Designing a minibinder against a tail fiber protein

The surface this binder covers is a patch of beta strands and neighbouring loops on a tail fiber domain-containing protein from Enterobacterales. All structures and outcomes here are model predictions, untested by experiment.

Target sequence: IRQEHADRHYFVGGLGNSQFGFYMINKSRTANGTDANAYLQNDGTWVCGGNGSFNDVYIRSDRRSKRNIRKIERALDKLDRIEGVLYEIQVCDRYEQSGGLIAQDVQNVQPELVTVDHNDQSGEPRLRLNYNGVIGMLVEAVKELR

Starting binder sequence: GALSAEEREEIDLERARLLIVVRFGFPNGVDAVPPLPGGPSPKELVAEARRVIAEYDALMAAGDDSPAAQARLRELKQEMAALEEQLQRLLNQ

The 93-residue binder lays helix 1 across the strands, while a loop and helices 2 and 3 touch the edges of the patch. Every change is made in the binder, on the running best.

Design 1. Q: Is the F24Y variant predicted to bind less well than the running best, the starting binder? A: No, better, and it becomes the running best. In helix 1, F24 rests against target Y23 and N37, and its backbone hydrogen-bonds to Q19. Tyrosine keeps all this, reaches target Y39 and hydrogen-bonds to N37, so its hydroxyl probably suits this partly polar site.

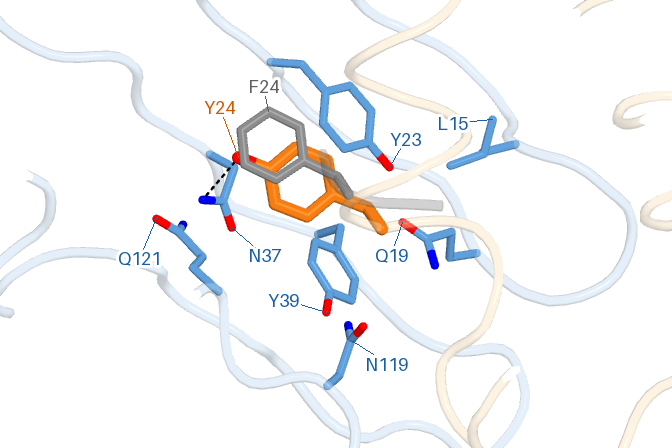
F24Y beside target Q19, Y23, N37 and Y39, with the old side chain gray, the new one orange and target residues blue. In every panel, a dashed line is a polar contact in that particular model; the text goes by what most predictions agree on, which may be fewer bonds.

Design 2. Q: Predicted verdict on L13R, R23K, R50K and L90V? A: About neutral, so the running best stays. In helix 1, R13 keeps leucine's contacts with target H9 and F11 and adds a salt bridge to E4. K23 keeps the salt bridge to target D35 but loses arginine's packing there. Positions 50 and 90 make no lasting contact. Binder Y24 loses target Y39, so gains and losses may cancel.

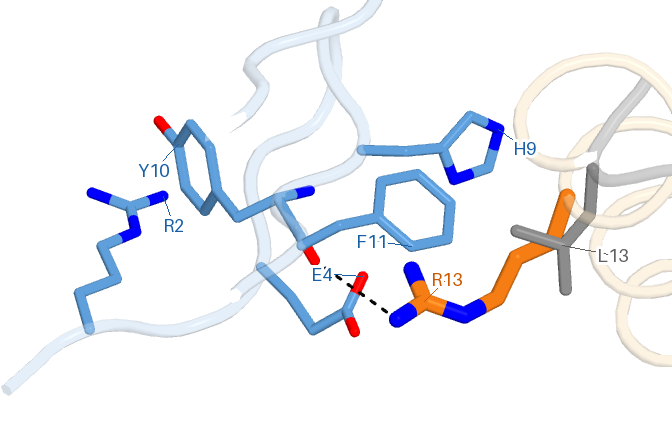
L13R near target E4, H9 and F11.

Design 3. Q: How does E9D change predicted affinity? A: It probably leaves it unchanged, and is not kept. E9, in helix 1, forms salt bridges with target K27 and R29. The shorter aspartate holds only K27, which appears to be enough.

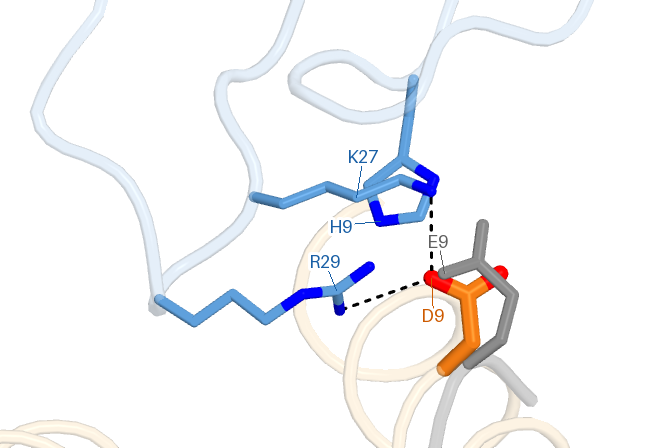
E9D near target K27 and R29.

Design 4. Q: Could you tell me whether L13R alone improves predicted affinity? A: No, it is about steady, and the running best stands. Arginine's long stem lies against target H9 and F11, as leucine does. A hydrogen bond to the target Y10 backbone appears, while binder Y56 loses target S28.

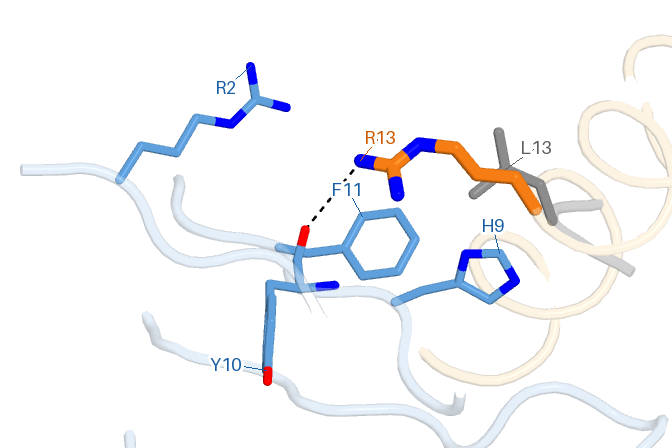
L13R near target H9, Y10 and F11.

Design 5. Q: Is the variant with L13R, R23K, G38D and R50K expected to bind less well than the running best? A: No, about as well, and it is set aside. As in design 2, R13 pairs with target E4, K23 pairs with target D35, and Y24 loses target Y39. Loop position 38 and helix 2 position 50 have no lasting target contact before or after.

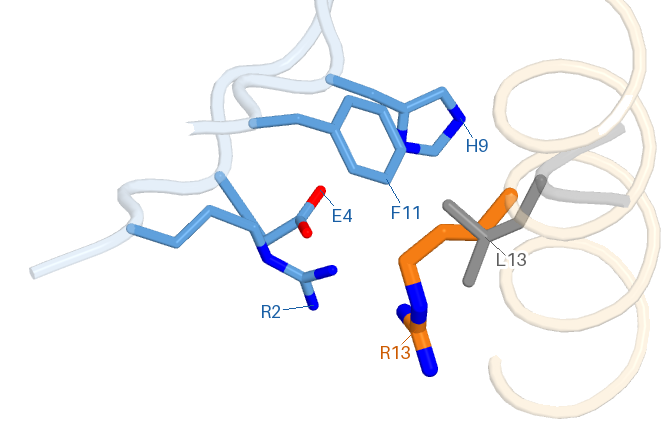
L13R near target R2, E4, H9 and F11.

Design 6. Q: Predicted verdict on L13Y? A: Roughly neutral, and not kept. The ring preserves leucine's contacts with target H9 and F11 and extends to R2. Binder E10 gains a salt bridge to target R2, while R23 loses packing against target D35. In this design's setting, position 13 seems to accept varied large side chains.

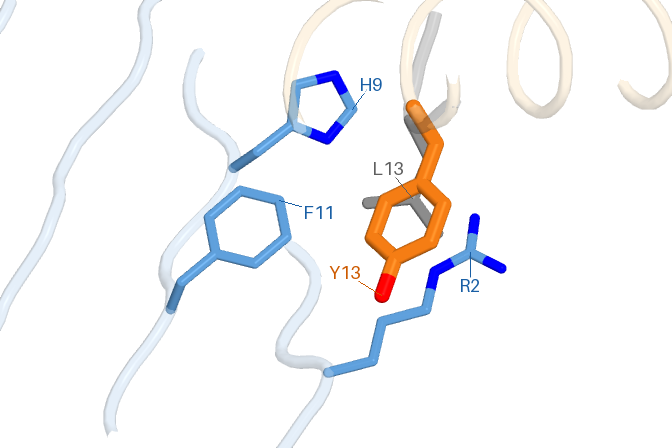
L13Y near target R2, H9 and F11.

Design 7. Q: How do A16V, I20M, G29S and L91I change predicted affinity? A: They probably lower it greatly, and are dropped. In the running best, A16 and I20 of helix 1 meet target F11 and I25, loop residue G29 grazes target H118, and L91 of helix 3 touches target L15. The variant yields no reliable complex. Crowding at the nonpolar centre is plausible, but no single change can be blamed.

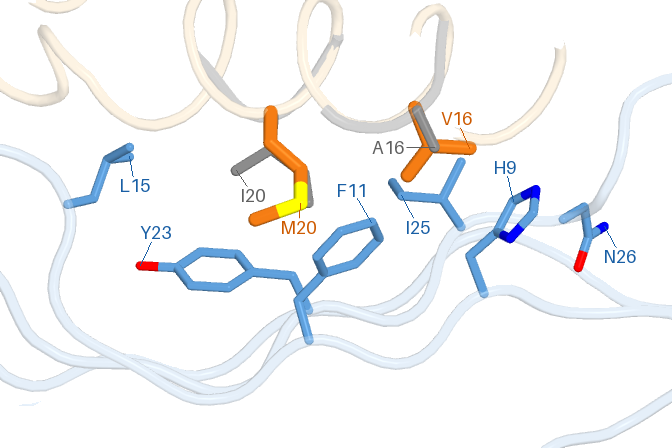
I20M and A16V, laid onto the earlier pose, near target H9, F11, L15, Y23 and I25.

Design 8. Q: Would you tell me whether A16M improves predicted affinity? A: No, it drops sharply, and alanine stays. A16 nestles against target H9, F11 and I25. Methionine loses F11, as does binder L13, and binder E9 loses its salt bridge to target R29. The space probably fits only a small side chain.

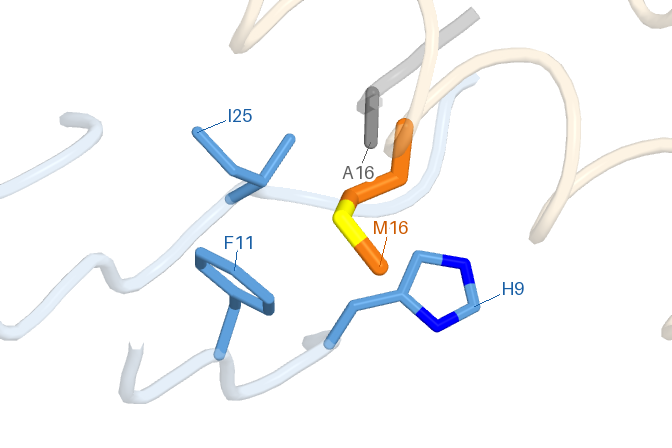
A16M near target H9, F11 and I25.

Design 9. Q: Is the variant with L13A, F26L, Y56D and N92F predicted to bind less well than the running best? A: Yes, less well, and it is discarded. A13 gives up target H9 and F11, and loop residue 26 loses its faint touch on target N119. In helix 2, D56 trades target S28 for a salt bridge to R29, while F92 in helix 3 settles against target G16. The binder shifts and its D12 loses target H9. Lost packing at position 13 may contribute.

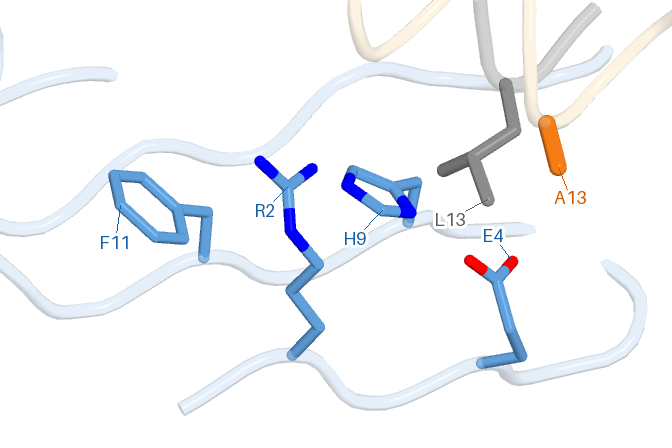
L13A near target E4, H9 and F11.

Design 10. Q: Predicted verdict on Y24M? A: Strongly detrimental, so tyrosine stays. Y24 lies against target Y23, N37 and Y39 and hydrogen-bonds to N37. With methionine, no convincing placement of the binder emerges. A flexible chain probably cannot replace the flat ring and its hydroxyl.

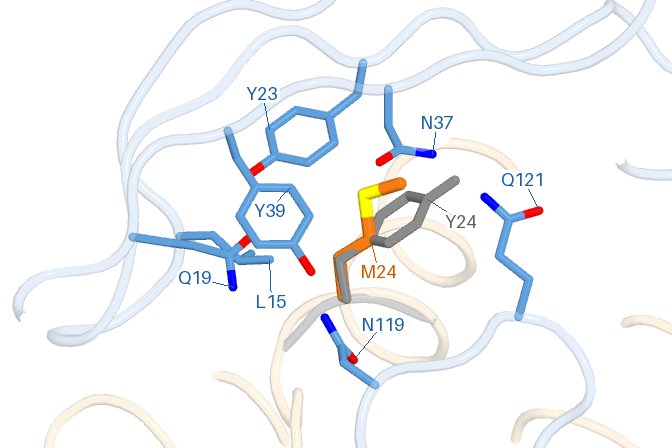
Y24M, laid onto the earlier pose, near target Y23, N37 and Y39.

Design 11. Q: How do D12E and P34E change predicted affinity? A: They probably lower it, and are not kept. D12, in helix 1, hydrogen-bonds to target H9 and S28. The longer glutamate keeps S28 but loses H9, suggesting that length matters. Loop position 34 makes no lasting contact, though losing proline could alter the loop's shape.

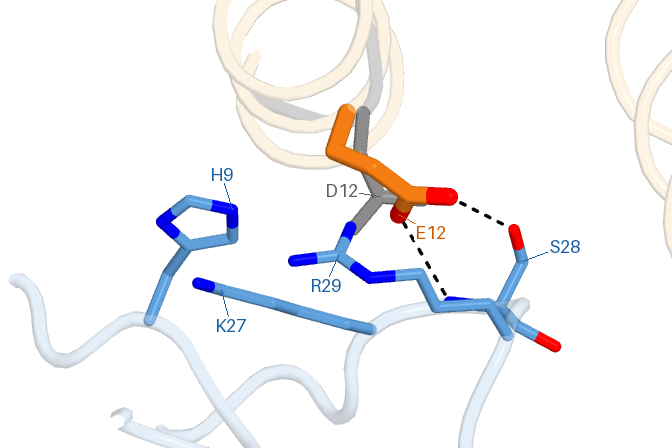
D12E near target H9, K27 and S28.

Design 12. Q: Could you tell me whether R8L, E9D, L13R and V21F together improve predicted affinity? A: Yes, it improves, giving a new running best. All lie in helix 1. L8 rests against target R29, where arginine made no lasting contact, and F21 leans on target L15, which valine only brushed. D9 keeps its salt bridge to target K27, and R13 adds target R2 and the Y10 backbone to its contacts. E9D and L13R were each neutral alone, so the new nonpolar contacts, or the combination, may explain the gain.

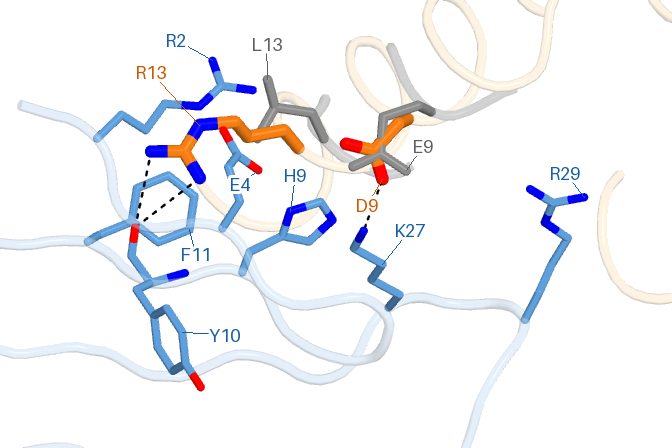
L13R and E9D near target R2, H9, Y10, F11, K27 and R29.

Design 13. Q: Is the variant with R13E, I20E, R23W and D57S expected to bind less well than the running best? A: Yes, far less well, and it is dropped. The binder sits differently. E13 loses its target contacts, and E20 leaves target F11, L15 and Y23 for H9 and K27. W23 swaps the target D35 salt bridge for packing around Y23 and I25, while position 57 in helix 2 grazes a different region. A charge in place of I20 probably suits the nonpolar centre poorly, though it is not tested alone.

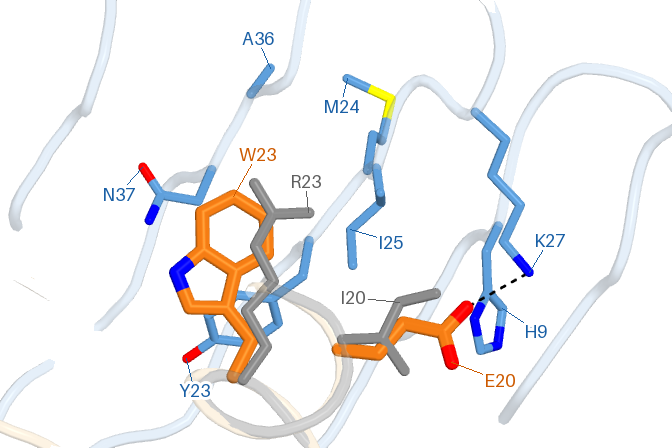
R23W and I20E, with the old binder laid onto the new pose, near target H9, Y23, I25, K27 and N37.

Design 14. Q: Predicted verdict on L8M, R17M, Y24F and L91Y? A: Strongly detrimental, and none is kept. M8 only skims target R29, and M17 keeps target F11 but loses a hydrogen bond to the G14 backbone. F24 keeps its ring contacts but loses its hydrogen bonds, including that to target N37. Y91 loses target L15 and the backbone bond to N17. Design 1 suggests the missing hydroxyl accounts for part of the drop.

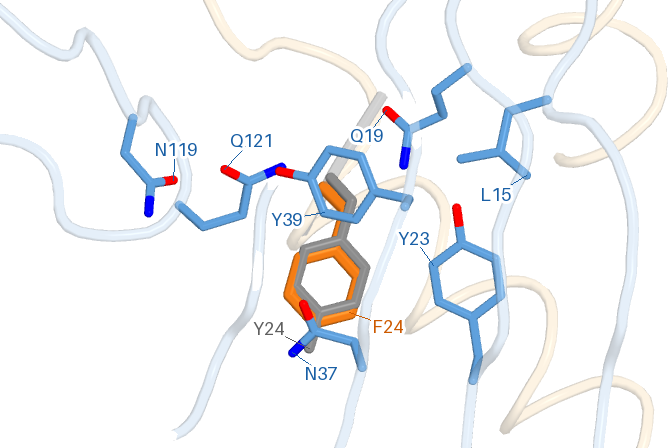
Y24F near target Q19, Y23, N37 and Y39.

Design 15. Q: How do G38D and Q86E change predicted affinity? A: They probably raise it, and this becomes the running best. Neither loop position 38 nor helix 3 position 86 has a lasting target contact before or after. Binder M60 newly touches target S28, but the contacts do not clearly explain the gain.

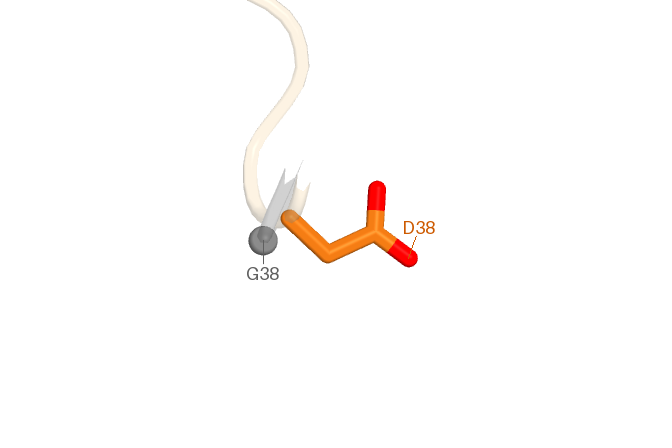
G38D, with no target residue close enough to be drawn.

Design 16. Q: Would you tell me whether D12T, R15Q, P27L and L91I improve predicted affinity? A: No, it drops steeply, and the running best stays. No dependable complex is found. The changes replace D12, which hydrogen-bonds to target H9 and S28, and R15, which brushes target N26. They also replace the loop proline against target Q41 and the leucine against target L15. Their separate effects are unknown.

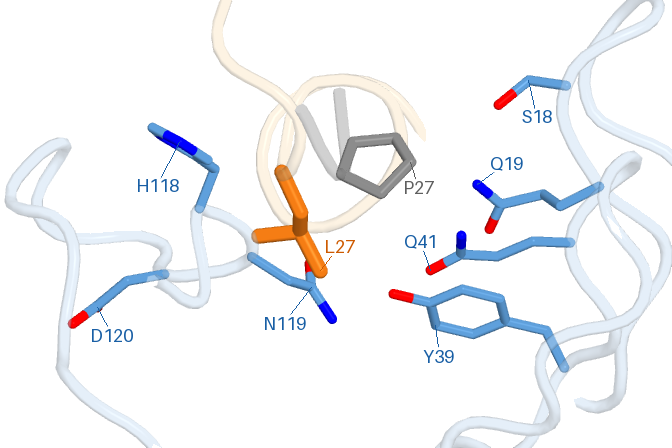
P27L, laid onto the earlier pose, near target S18, Q41 and N119.

Design 17. Q: Is the R13F variant predicted to bind less well than the running best? A: Yes, less well, so arginine stays. Phenylalanine still meets target R2, H9 and F11 but cannot hydrogen-bond to the Y10 backbone, and binder M60 loses target S28. Leucine and tyrosine did about as well as arginine earlier, so that bond's value may depend on the surrounding changes.

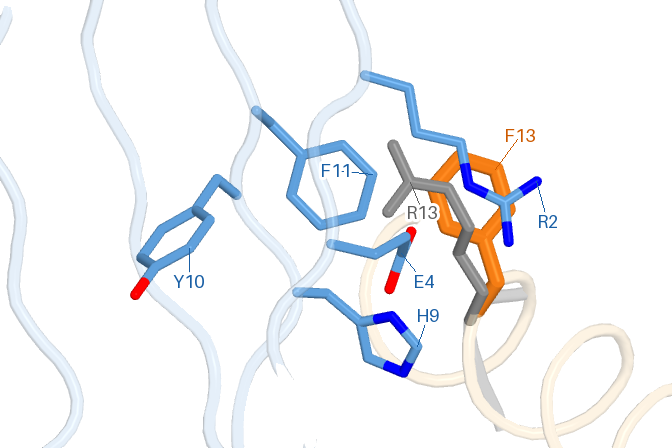
R13F near target R2, H9, Y10 and F11.

Design 18. Q: Predicted verdict on D12T, R15L, R17E and N28V? A: Strongly detrimental, and all are dropped. The binder finds no trustworthy placement. In the running best, D12 bonds to target H9 and S28 and R17 lies against target F11, while R15 and loop residue N28 touch the target only lightly. D12T also appears in design 16, making it a suspect, though never isolated.

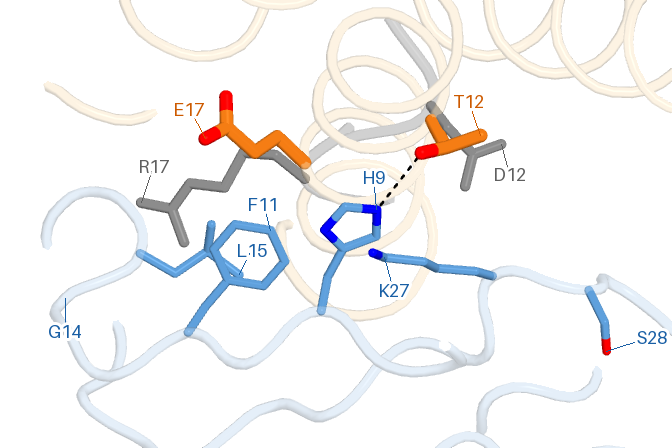
D12T and R17E near target H9, F11, K27 and S28.

The overall best is design 15, which carries R8L, E9D, L13R, V21F, F24Y, G38D and Q86E. It is predicted to bind far better than the start, with a confidently modelled interface.

Final binder sequence: GALSAEELDEIDRERARLLIFVRYGFPNGVDAVPPLPDGPSPKELVAEARRVIAEYDALMAAGDDSPAAQARLRELKQEMAALEEELQRLLNQ

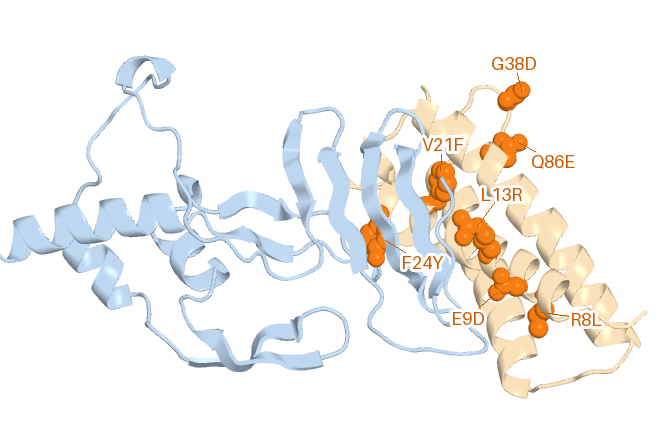
The final complex, with the target pale blue, the binder pale orange and side chains that differ from the start as orange spheres.

What does this target want? The predictions favor an interface carried by helix 1. The clearest preferences are tyrosine at binder position 24, against target Y23, N37 and Y39, and a small alanine at 16, against target H9, F11 and I25. Position 13 suits a large side chain covering target H9 and F11, with arginine favored over phenylalanine in the final setting.

Evidence from combined changes points to isoleucine at binder position 20 on the nonpolar centre, aspartate at 12 for target H9 and S28, and leucine at 91 beside target L15. Leucine at 8 and phenylalanine at 21 may add useful packing. Either acid serves at binder position 9, facing target K27, and position 23 keeps its salt bridge to target D35 as arginine or lysine.

The predictions argue against bulk at binder position 16 and against losing the ring or hydroxyl at 24. Less certainly, they discourage a charge at 20, a tiny or acidic residue at 13, and replacing the aspartate at 12.